The target was ketoisovalerate oxidoreductase from the Parcubacteria group, possibly just one domain of it: MIKRLEKKLNICIAGEGGQGVQTIAKVIVNTAFQQNLEATYVPNYGVEQRGGVSIAFVRLADQHISYPKFETADVAILLSDRSYERIKQHIGQQTKVIYNKDFITRRLPFKFKGYRFDQLANDLGEHRVFNMLILGKLVKMINIFELEDIINTTHQKFASKYEKNQKLKEFNAQAIEMGYQLK

The starting point was a 66-residue minibinder: MRRRTKYIFRFKNDNDDKSAIAVVYVDDGGRITEMWVIFRRSSPRFFDFDLDAIEAFVLEALRRLR

In silico complex, binder last:
């Protein structure tokens, strides 16, 4: 089911509070744990939470992880100008970087790939699921999980909200699938 | 003198393995300055906890230490 992970995978997700940064990270980590991977989770806390910046660092491995922090990310997701400033030291030559075109206004290196995540969510009919689009794209980029397992973990996390809003279940699944298919 | 207190929370599933560890640093004013979670490879059939449950437990435990 899960593909073999030959080395530690370092993921950085950075944005603003309310953009679902921690939700994306938690779904990834919870899925990894359910599939018997070693995983670590470091959200920003205290002084680092100033100004509403939200950051999550994730490590995944098919072997022991003794320390949860890393210098260089394998994958970075950028959702705001301010959060980029906080994590740009973790972006190296090999880091695969995507960003939200709808929210980033600064000039970024040519190698970074931009997507209109907010516009895509609006096209689905529910703007609130733009973070699920990002999750789907991240799942495709890291290429170690089956998409159905990510959707199932997401359903578990949102179960109580789904009881009150069944349409949200369909929107989240559609958004995750659309994000996964983005080129 | 700057002091941070380190707390370690250990979570196990029914098979007695240490499935997760949360490390939390708290400053002199009682504020969390750093927190991280390590999930160790395990084979839980039913998940009694996830990141949300771990965070809730840690925050409540620290609140009671007051």
């Amino acid at each position: 089911m899960i593909k073999r992970l030959e080395k530690k995978l370092n993921i950085c997700i950075a944005g603003e509070g309310g953009q679902g940064v921690q939700t994306i990270a938690k779904v990834i980590v919870n899925t990894a744990f359910q599939q018997n991977l070693e995983a670590t989770y470091v959200p920003n806390y205290g002084v680092e939470q100033r100004g509403g910046v939200s950051i999550a660092f994730v490590r995944l491995a098919d072997q022991h992880i003794s320390y949860p922090k890393f210098e260089t990310a394998d994958v970075a997701i950028l959702l705001s100008d301010r959060s980029y400033e906080r994590i740009k030291q973790h972006i190296g030559q090999q880091t695969k970087v995507i960003y939200n075109k709808d929210f980033i206004t600064r000039r970024l290196p040519f190698k970074f790939k931009g997507y209109r995540f907010d516009q895509l969510a609006n096209d689905l009919g529910e703007h609130r699921v733009f973070n699920m689009l990002i999750l789907g794209k991240l799942v495709k980029m890291i290429n170690i999980f089956e998409l159905e397992d990510i959707i199932n973990t997401t359903h578990q996390k949102f179960a109580s909200k789904y009881e009150k809003n069944q349409k949200l279940k369909e929107f989240n699944a559609q958004a995750i699938e659309m994000g996964y298919q983005l080129k | 003198m700057r002091r941070r207190t380190k707390y370690i929370f250990r979570f196990k599933n029914d098979n007695d393995d240490k499935s997760a560890i949360a490390v939390v640093y708290v400053d002199d004013g009682g504020r969390i300055t750093e927190m991280w979670v390590i999930f160790r490879r395990s084979s839980p059939r039913f998940f009694d906890f996830d990141l949300d449950a771990i965070e809730a437990f840690v925050l409540e435990a620290l609140r009671r230490l007051r």

The site centered on a target strand, Glu38 to Pro43, which paired with the binder's third strand through backbone hydrogen bonds. Beside it, a target helix presented Lys26, Val29, Asn30 and Phe33, while loops supplied Asn36, Tyr45 and the stretch from Asp62 to Lys69.

All structures and outcomes here came from computer predictions assessed at the interface, not from measurements. Each design added swaps to the template, meaning the best binder so far.

## Design 1: W36S+R41K

Binder Trp36 lay against target Val42 and Pro68. Binder Arg41 touched target Asn36 and Glu38 and formed a salt bridge with Asp62.

The swaps likely made a tighter binder, which became the template. Ser36 retained only Pro68, and Lys41 kept the hydrogen bonds but here lacked the salt bridge. These losses did not explain the gain.

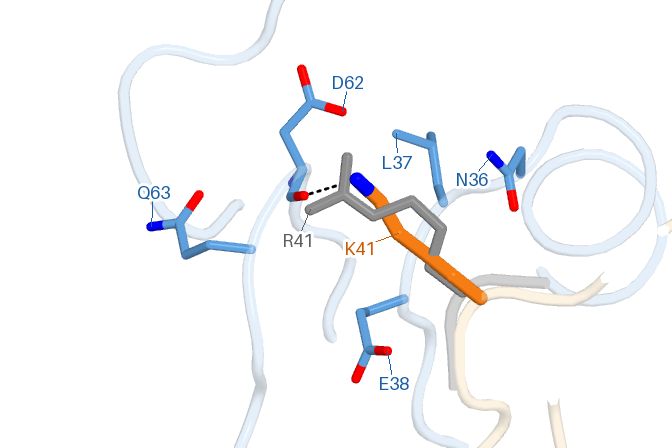
R41K beside target Asn36, Glu38 and Asp62, with the old side chain gray, the new one orange and target residues blue. Throughout, dashed lines are the polar contacts of just the one model drawn; the text follows the consensus of the predictions, so the two can differ.

## Design 2: R31F+F39L

Binder Arg31 had no lasting target contact, while Phe39, in the third strand, nestled against target Val29, Phe33 and Ala39.

The predicted effect on binding was neutral, so the template stayed. Phe31 also stood clear. Leu39 lost Val29 but kept the other two contacts and the backbone pairing, suggesting that a sizable aliphatic group could stand in for the ring.

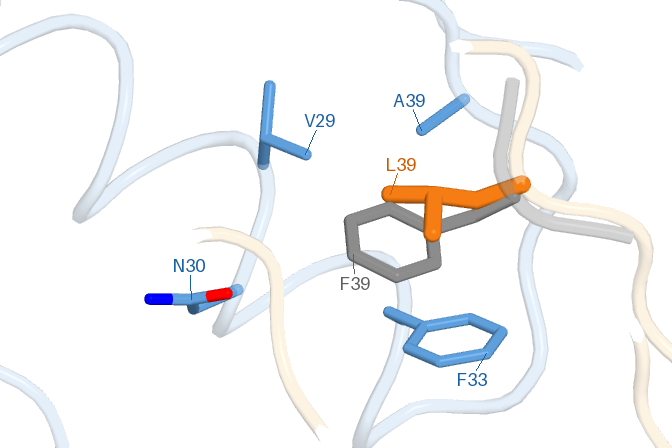
F39L near target Val29, Phe33 and Ala39.

## Design 3: I38T+S42G

The binder's strand residue Ile38 rested on target Thr40, and its loop residue Ser42 hydrogen-bonded to target Asn36 through the backbone.

What the pair did, in the prediction, was boost binding, and both swaps were carried forward. The contacts persisted unchanged, leaving the cause unclear. Threonine may have suited its polar neighbor, or glycine may have eased the turn.

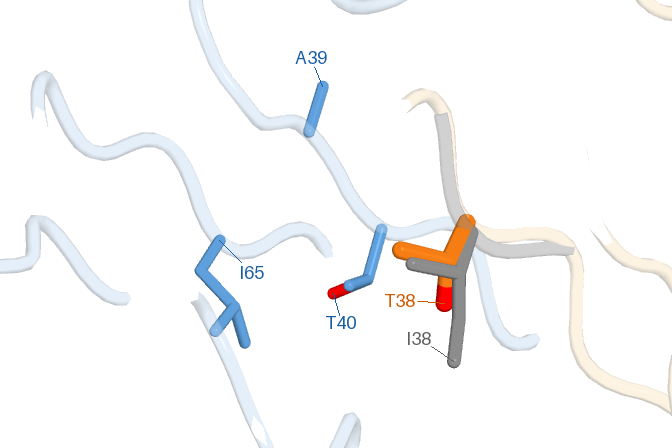
I38T near target Thr40 and Ile65.

## Design 4: N13D+M35Y+D50T

Binder Asn13 made no regular contact, Met35 leaned on target Tyr45, and Asp50 grazed target Asn30.

The trio was computed to be favorable for binding and entered the template. Asp13 stayed off the interface, Tyr35 spanned target Pro43 and Tyr45, and Thr50 settled against Asn30. Binder Glu55 also gained a hydrogen bond to Tyr45. Broader packing plausibly helped, though no swap was tested alone.

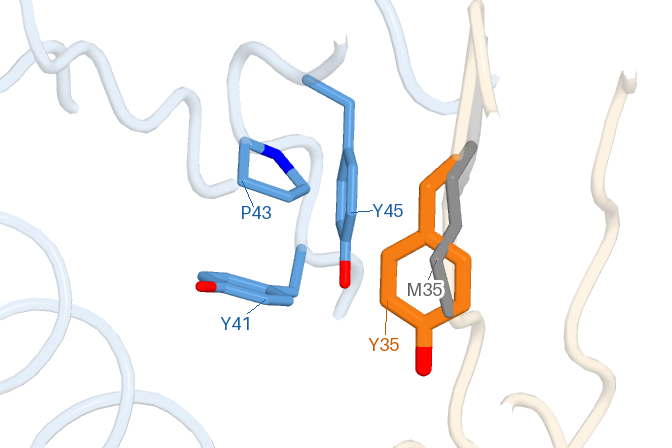
M35Y beside target Tyr41, Pro43 and Tyr45.

## Design 5: S19K+S43L+D52E

Binder Ser19 brushed target Phe33, and Ser43 had no stable partner. On the binder's helix, Asp52 formed salt bridges with target Lys26 and Lys157.

The swaps likely left the binder neither tighter nor looser, and were not kept. Lys19 met Phe33 and Leu43 met target Asn36, but binder Lys18 lost its hold on Phe33. Glu52 traded the Lys26 bridge for packing and a hydrogen bond to target Asn30. Gains and losses perhaps canceled.

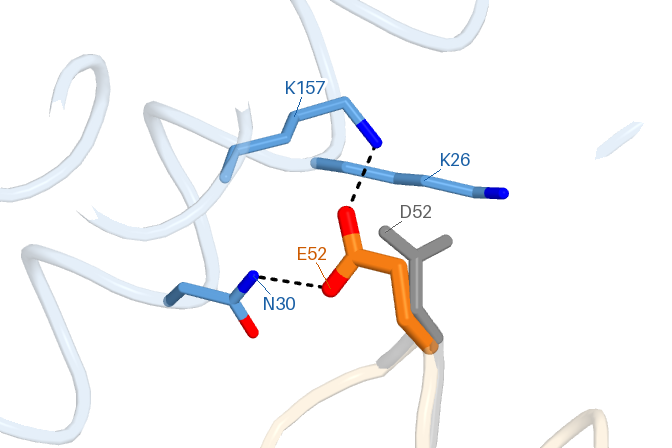
D52E among target Lys26, Asn30 and Lys157.

## Design 6: S43L+D52E

The binder's unengaged Ser43 and lysine-bridging Asp52 changed again, this time with Ser19 intact.

The modelled effect was neutral, and the template stood. Leu43 found no consistent partner. Glu52 repeated its exchange and kept target Lys157, suggesting that either acid could serve. Binder Arg40 lost polar contacts, with no evident penalty overall.

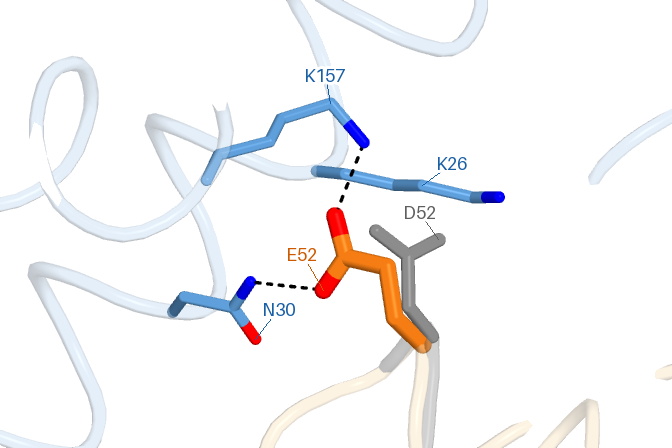
D52E beside target Lys26, Asn30 and Lys157.

## Design 7: S43L+A56E

Neither the binder's loop residue Ser43 nor its helix residue Ala56 regularly touched the target.

The swaps were predicted to leave binding as it was and were dropped. Leu43 only skimmed target Asn36, Glu56 made no lasting contact, and binder Thr50 slipped off target Asn30. Both swapped positions seemed too peripheral to matter much.

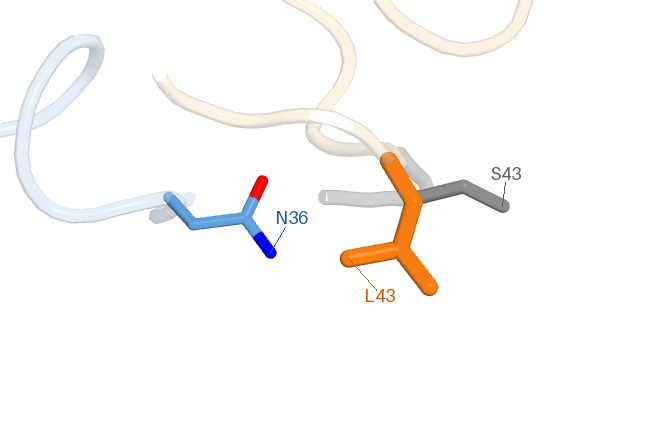
S43L near target Asn36.

## Design 8: S19K+L51A

Binder Ser19 sat at the edge of target Phe33. Binder Leu51 contacted target Lys26, Val29 and Tyr41, with a backbone hydrogen bond to Asn30.

The pair was neutral for predicted binding and was set aside. Lys19 hardly reached Phe33, and binder Lys18 again let go of it. Ala51 kept only Lys26 and the backbone bond, but binder Tyr35 now touched Tyr41, possibly compensating.

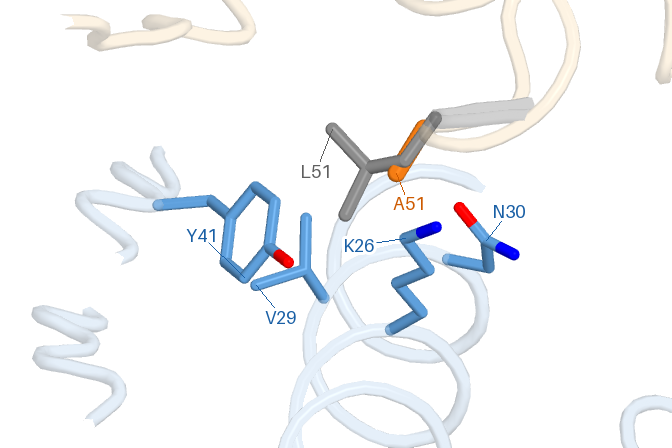
L51A among target Lys26, Val29, Asn30 and Tyr41.

## Design 9: I32H+E34S+F39A

Binder Ile32 lay on target Tyr45, Glu34 paired with target Lys69, and Phe39 covered target Val29, Phe33 and Ala39.

The swaps likely made a far looser binder and were rejected. No reliable bound structure emerged. Alanine probably left the hydrophobic patch uncovered where leucine had sufficed, though the other swaps could also have contributed.

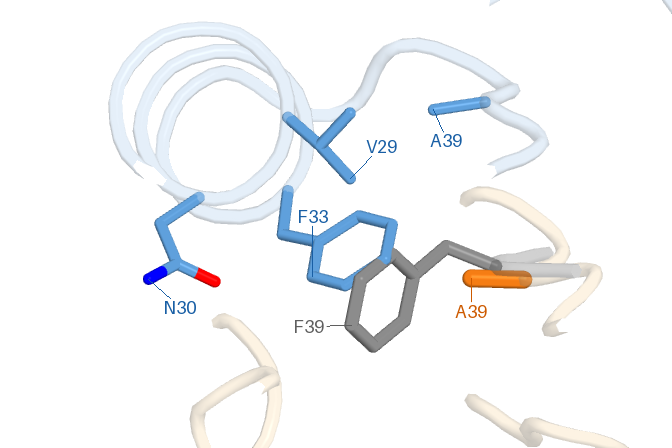
F39A with target Val29, Phe33 and Ala39.

## Design 10: S19K+D52E

Binder Ser19 lightly touched target Phe33, and Asp52 bridged target Lys26 and Lys157.

The computed effect was neutral, leaving the template in place. Lys19 scarcely met Phe33, binder Lys18 lost it, and Glu52 again bonded to target Asn30 and Lys157. The longer acid apparently rearranged contacts without adding much.

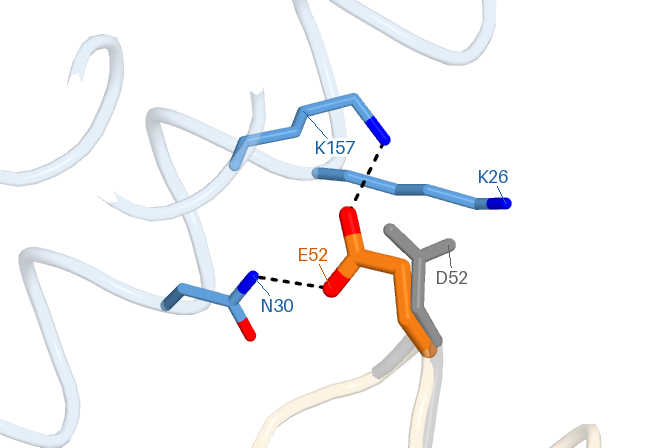
D52E near target Lys26, Asn30 and Lys157.

## Design 11: S19F+R40D+F47L

Binder Ser19 bordered target Phe33, and Phe47 pressed against it. Binder Arg40 formed a salt bridge with target Glu38 and hydrogen bonds to His64 and the Ile65 backbone.

The combination reduced predicted binding and was discarded. Phe19 reached Phe33, but binder Lys18 and Leu47 did not. Asp40 lost the arginine's bonds and put negative charge beside Glu38. Repulsion and lost packing were both plausible causes.

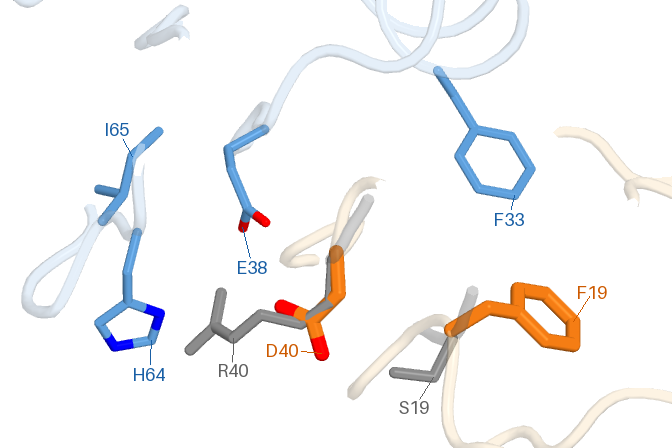
R40D and S19F with target Phe33, Glu38, His64 and Ile65.

## Design 12: D52E+A56E

On the binder's helix, Asp52 engaged target Lys26 and Lys157, while Ala56 had no regular partner.

The swaps were expected to be neutral for binding and were not adopted. Glu52 behaved as before, and Glu56 found no partner, so the extra charge was probably too remote to help.

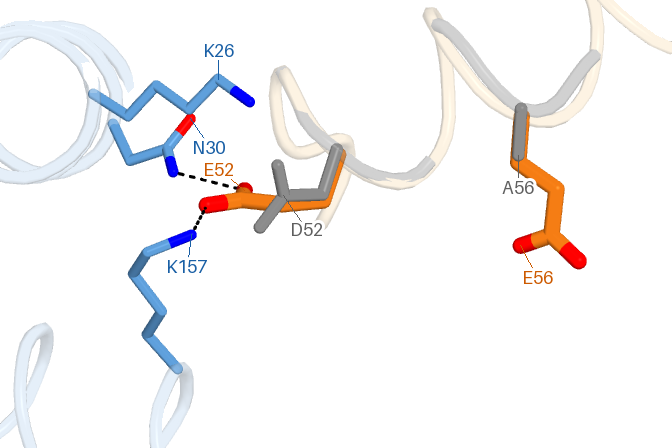
D52E and A56E with target Lys26, Asn30 and Lys157.

## Design 13: S36Y+F39D

Binder Ser36 touched target Pro68, and Phe39 occupied the patch of target Val29, Phe33 and Ala39.

This likely gave a much looser binder, so the template stayed. No dependable complex was predicted. Burying a charge in a nonpolar patch was the likelier cause, since position 36 had earlier accommodated tryptophan, although neither swap was isolated.

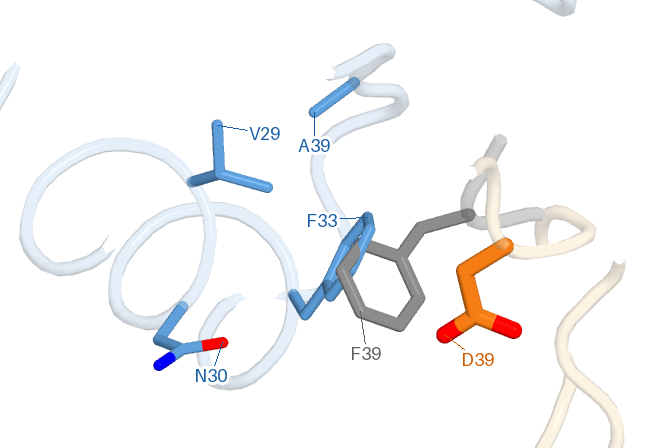
F39D with target Val29, Phe33 and Ala39.

## Design 14: F47V+E55R

Binder Phe47 rested on target Phe33. Binder Glu55 made a salt bridge with target Lys26 and a hydrogen bond to Tyr45.

The predicted effect was a large reduction in binding, and the design was dropped. The binder shifted: Val47 lost Phe33, Arg55 merely brushed Tyr45, and binder Lys18 and Arg40 lost contacts too. A smaller hydrophobe and a positive charge near Lys26 may both have hurt.

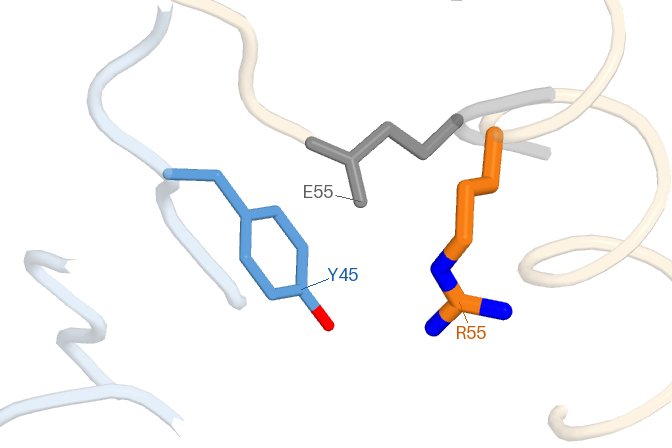
E55R near target Tyr45, with the old binder laid onto the new pose.

## Design 15: S19A+L51A

Binder Ser19 skirted target Phe33, while Leu51 lay against target Lys26, Val29 and Tyr41.

Modelled binding stayed about as it was, and so did the template. Ala19 remained marginal, and binder Lys18 lost Phe33, as with every swap at position 19. Ala51 again gave up Val29 and Tyr41 but kept its backbone bond, suggesting that the leucine's bulk was dispensable.

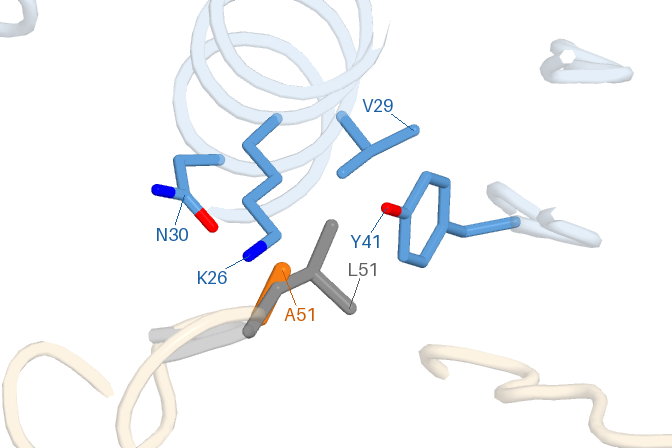
L51A beside target Lys26, Val29, Asn30 and Tyr41.

## Design 16: V37W+K41H

Binder Val37 paired backbone to backbone with target Tyr41. In the template, Lys41 touched target Asn36, Leu37 and Glu38 and formed a salt bridge with Asp62.

The pair was predicted to be strongly unfavorable for binding and was rejected. No convincing bound arrangement appeared. Tryptophan may have crowded the strand pairing, while the shorter, mostly uncharged histidine may have served Asp62 poorly.

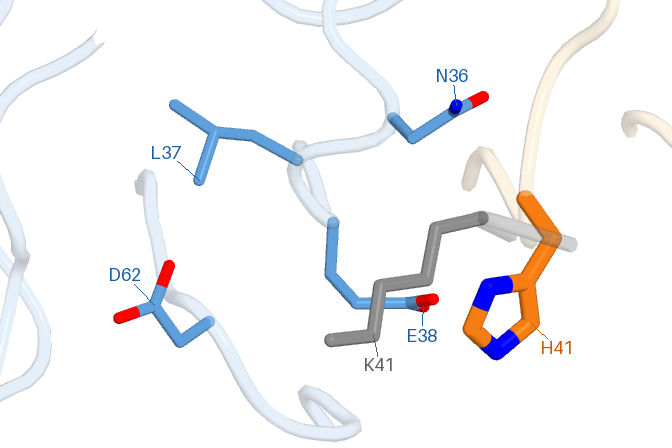
K41H with target Asn36, Leu37, Glu38 and Asp62.

## What the target wanted

Design 4 was the overall best, carrying N13D+M35Y+W36S+I38T+R41K+S42G+D50T. It was predicted to bind far better than the start, with a confidently modelled interface: MRRRTKYIFRFKDDNDDKSAIAVVYVDDGGRITEYSVTFRKGSPRFFDFTLDAIEAFVLEALRRLR

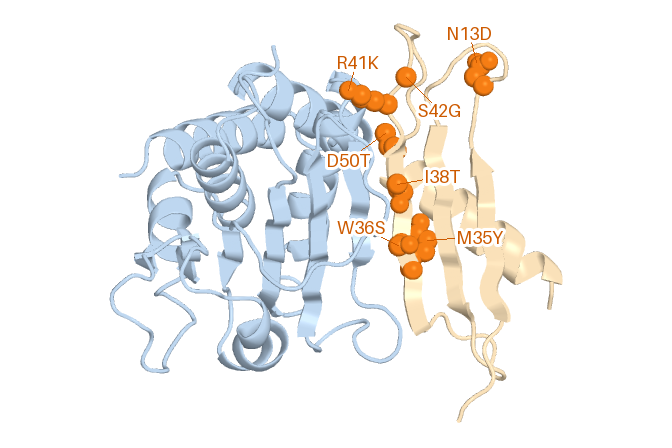
The final complex, with the target pale blue, the binder pale orange and side chains differing from the start as orange spheres.

The predictions favored a binder strand paired through positions 37 and 39 with target Tyr41 and Ala39. Around target Phe33, they favored phenylalanine or leucine at binder position 39 and phenylalanine at 47. Binder Tyr35 over target Pro43 and Tyr45 belonged to an improved combination, as did small residues at 36, 38, 42 and 50.

The favored charges complemented the target: binder Arg40 and Lys41 faced Glu38 and Asp62, Glu34 faced Lys69, and acids at 52 and 55 faced Lys157 and Lys26. Binder positions 19, 31, 43, 51 and 56 tolerated change.

The swaps to avoid, each judged only in combination, were those that made binder position 39 tiny or charged, shrank 47, reversed the charge at 40 or 55, enlarged 37, or removed the positive charge at 34's partner-facing counterpart on the other end of the strand, Lys41.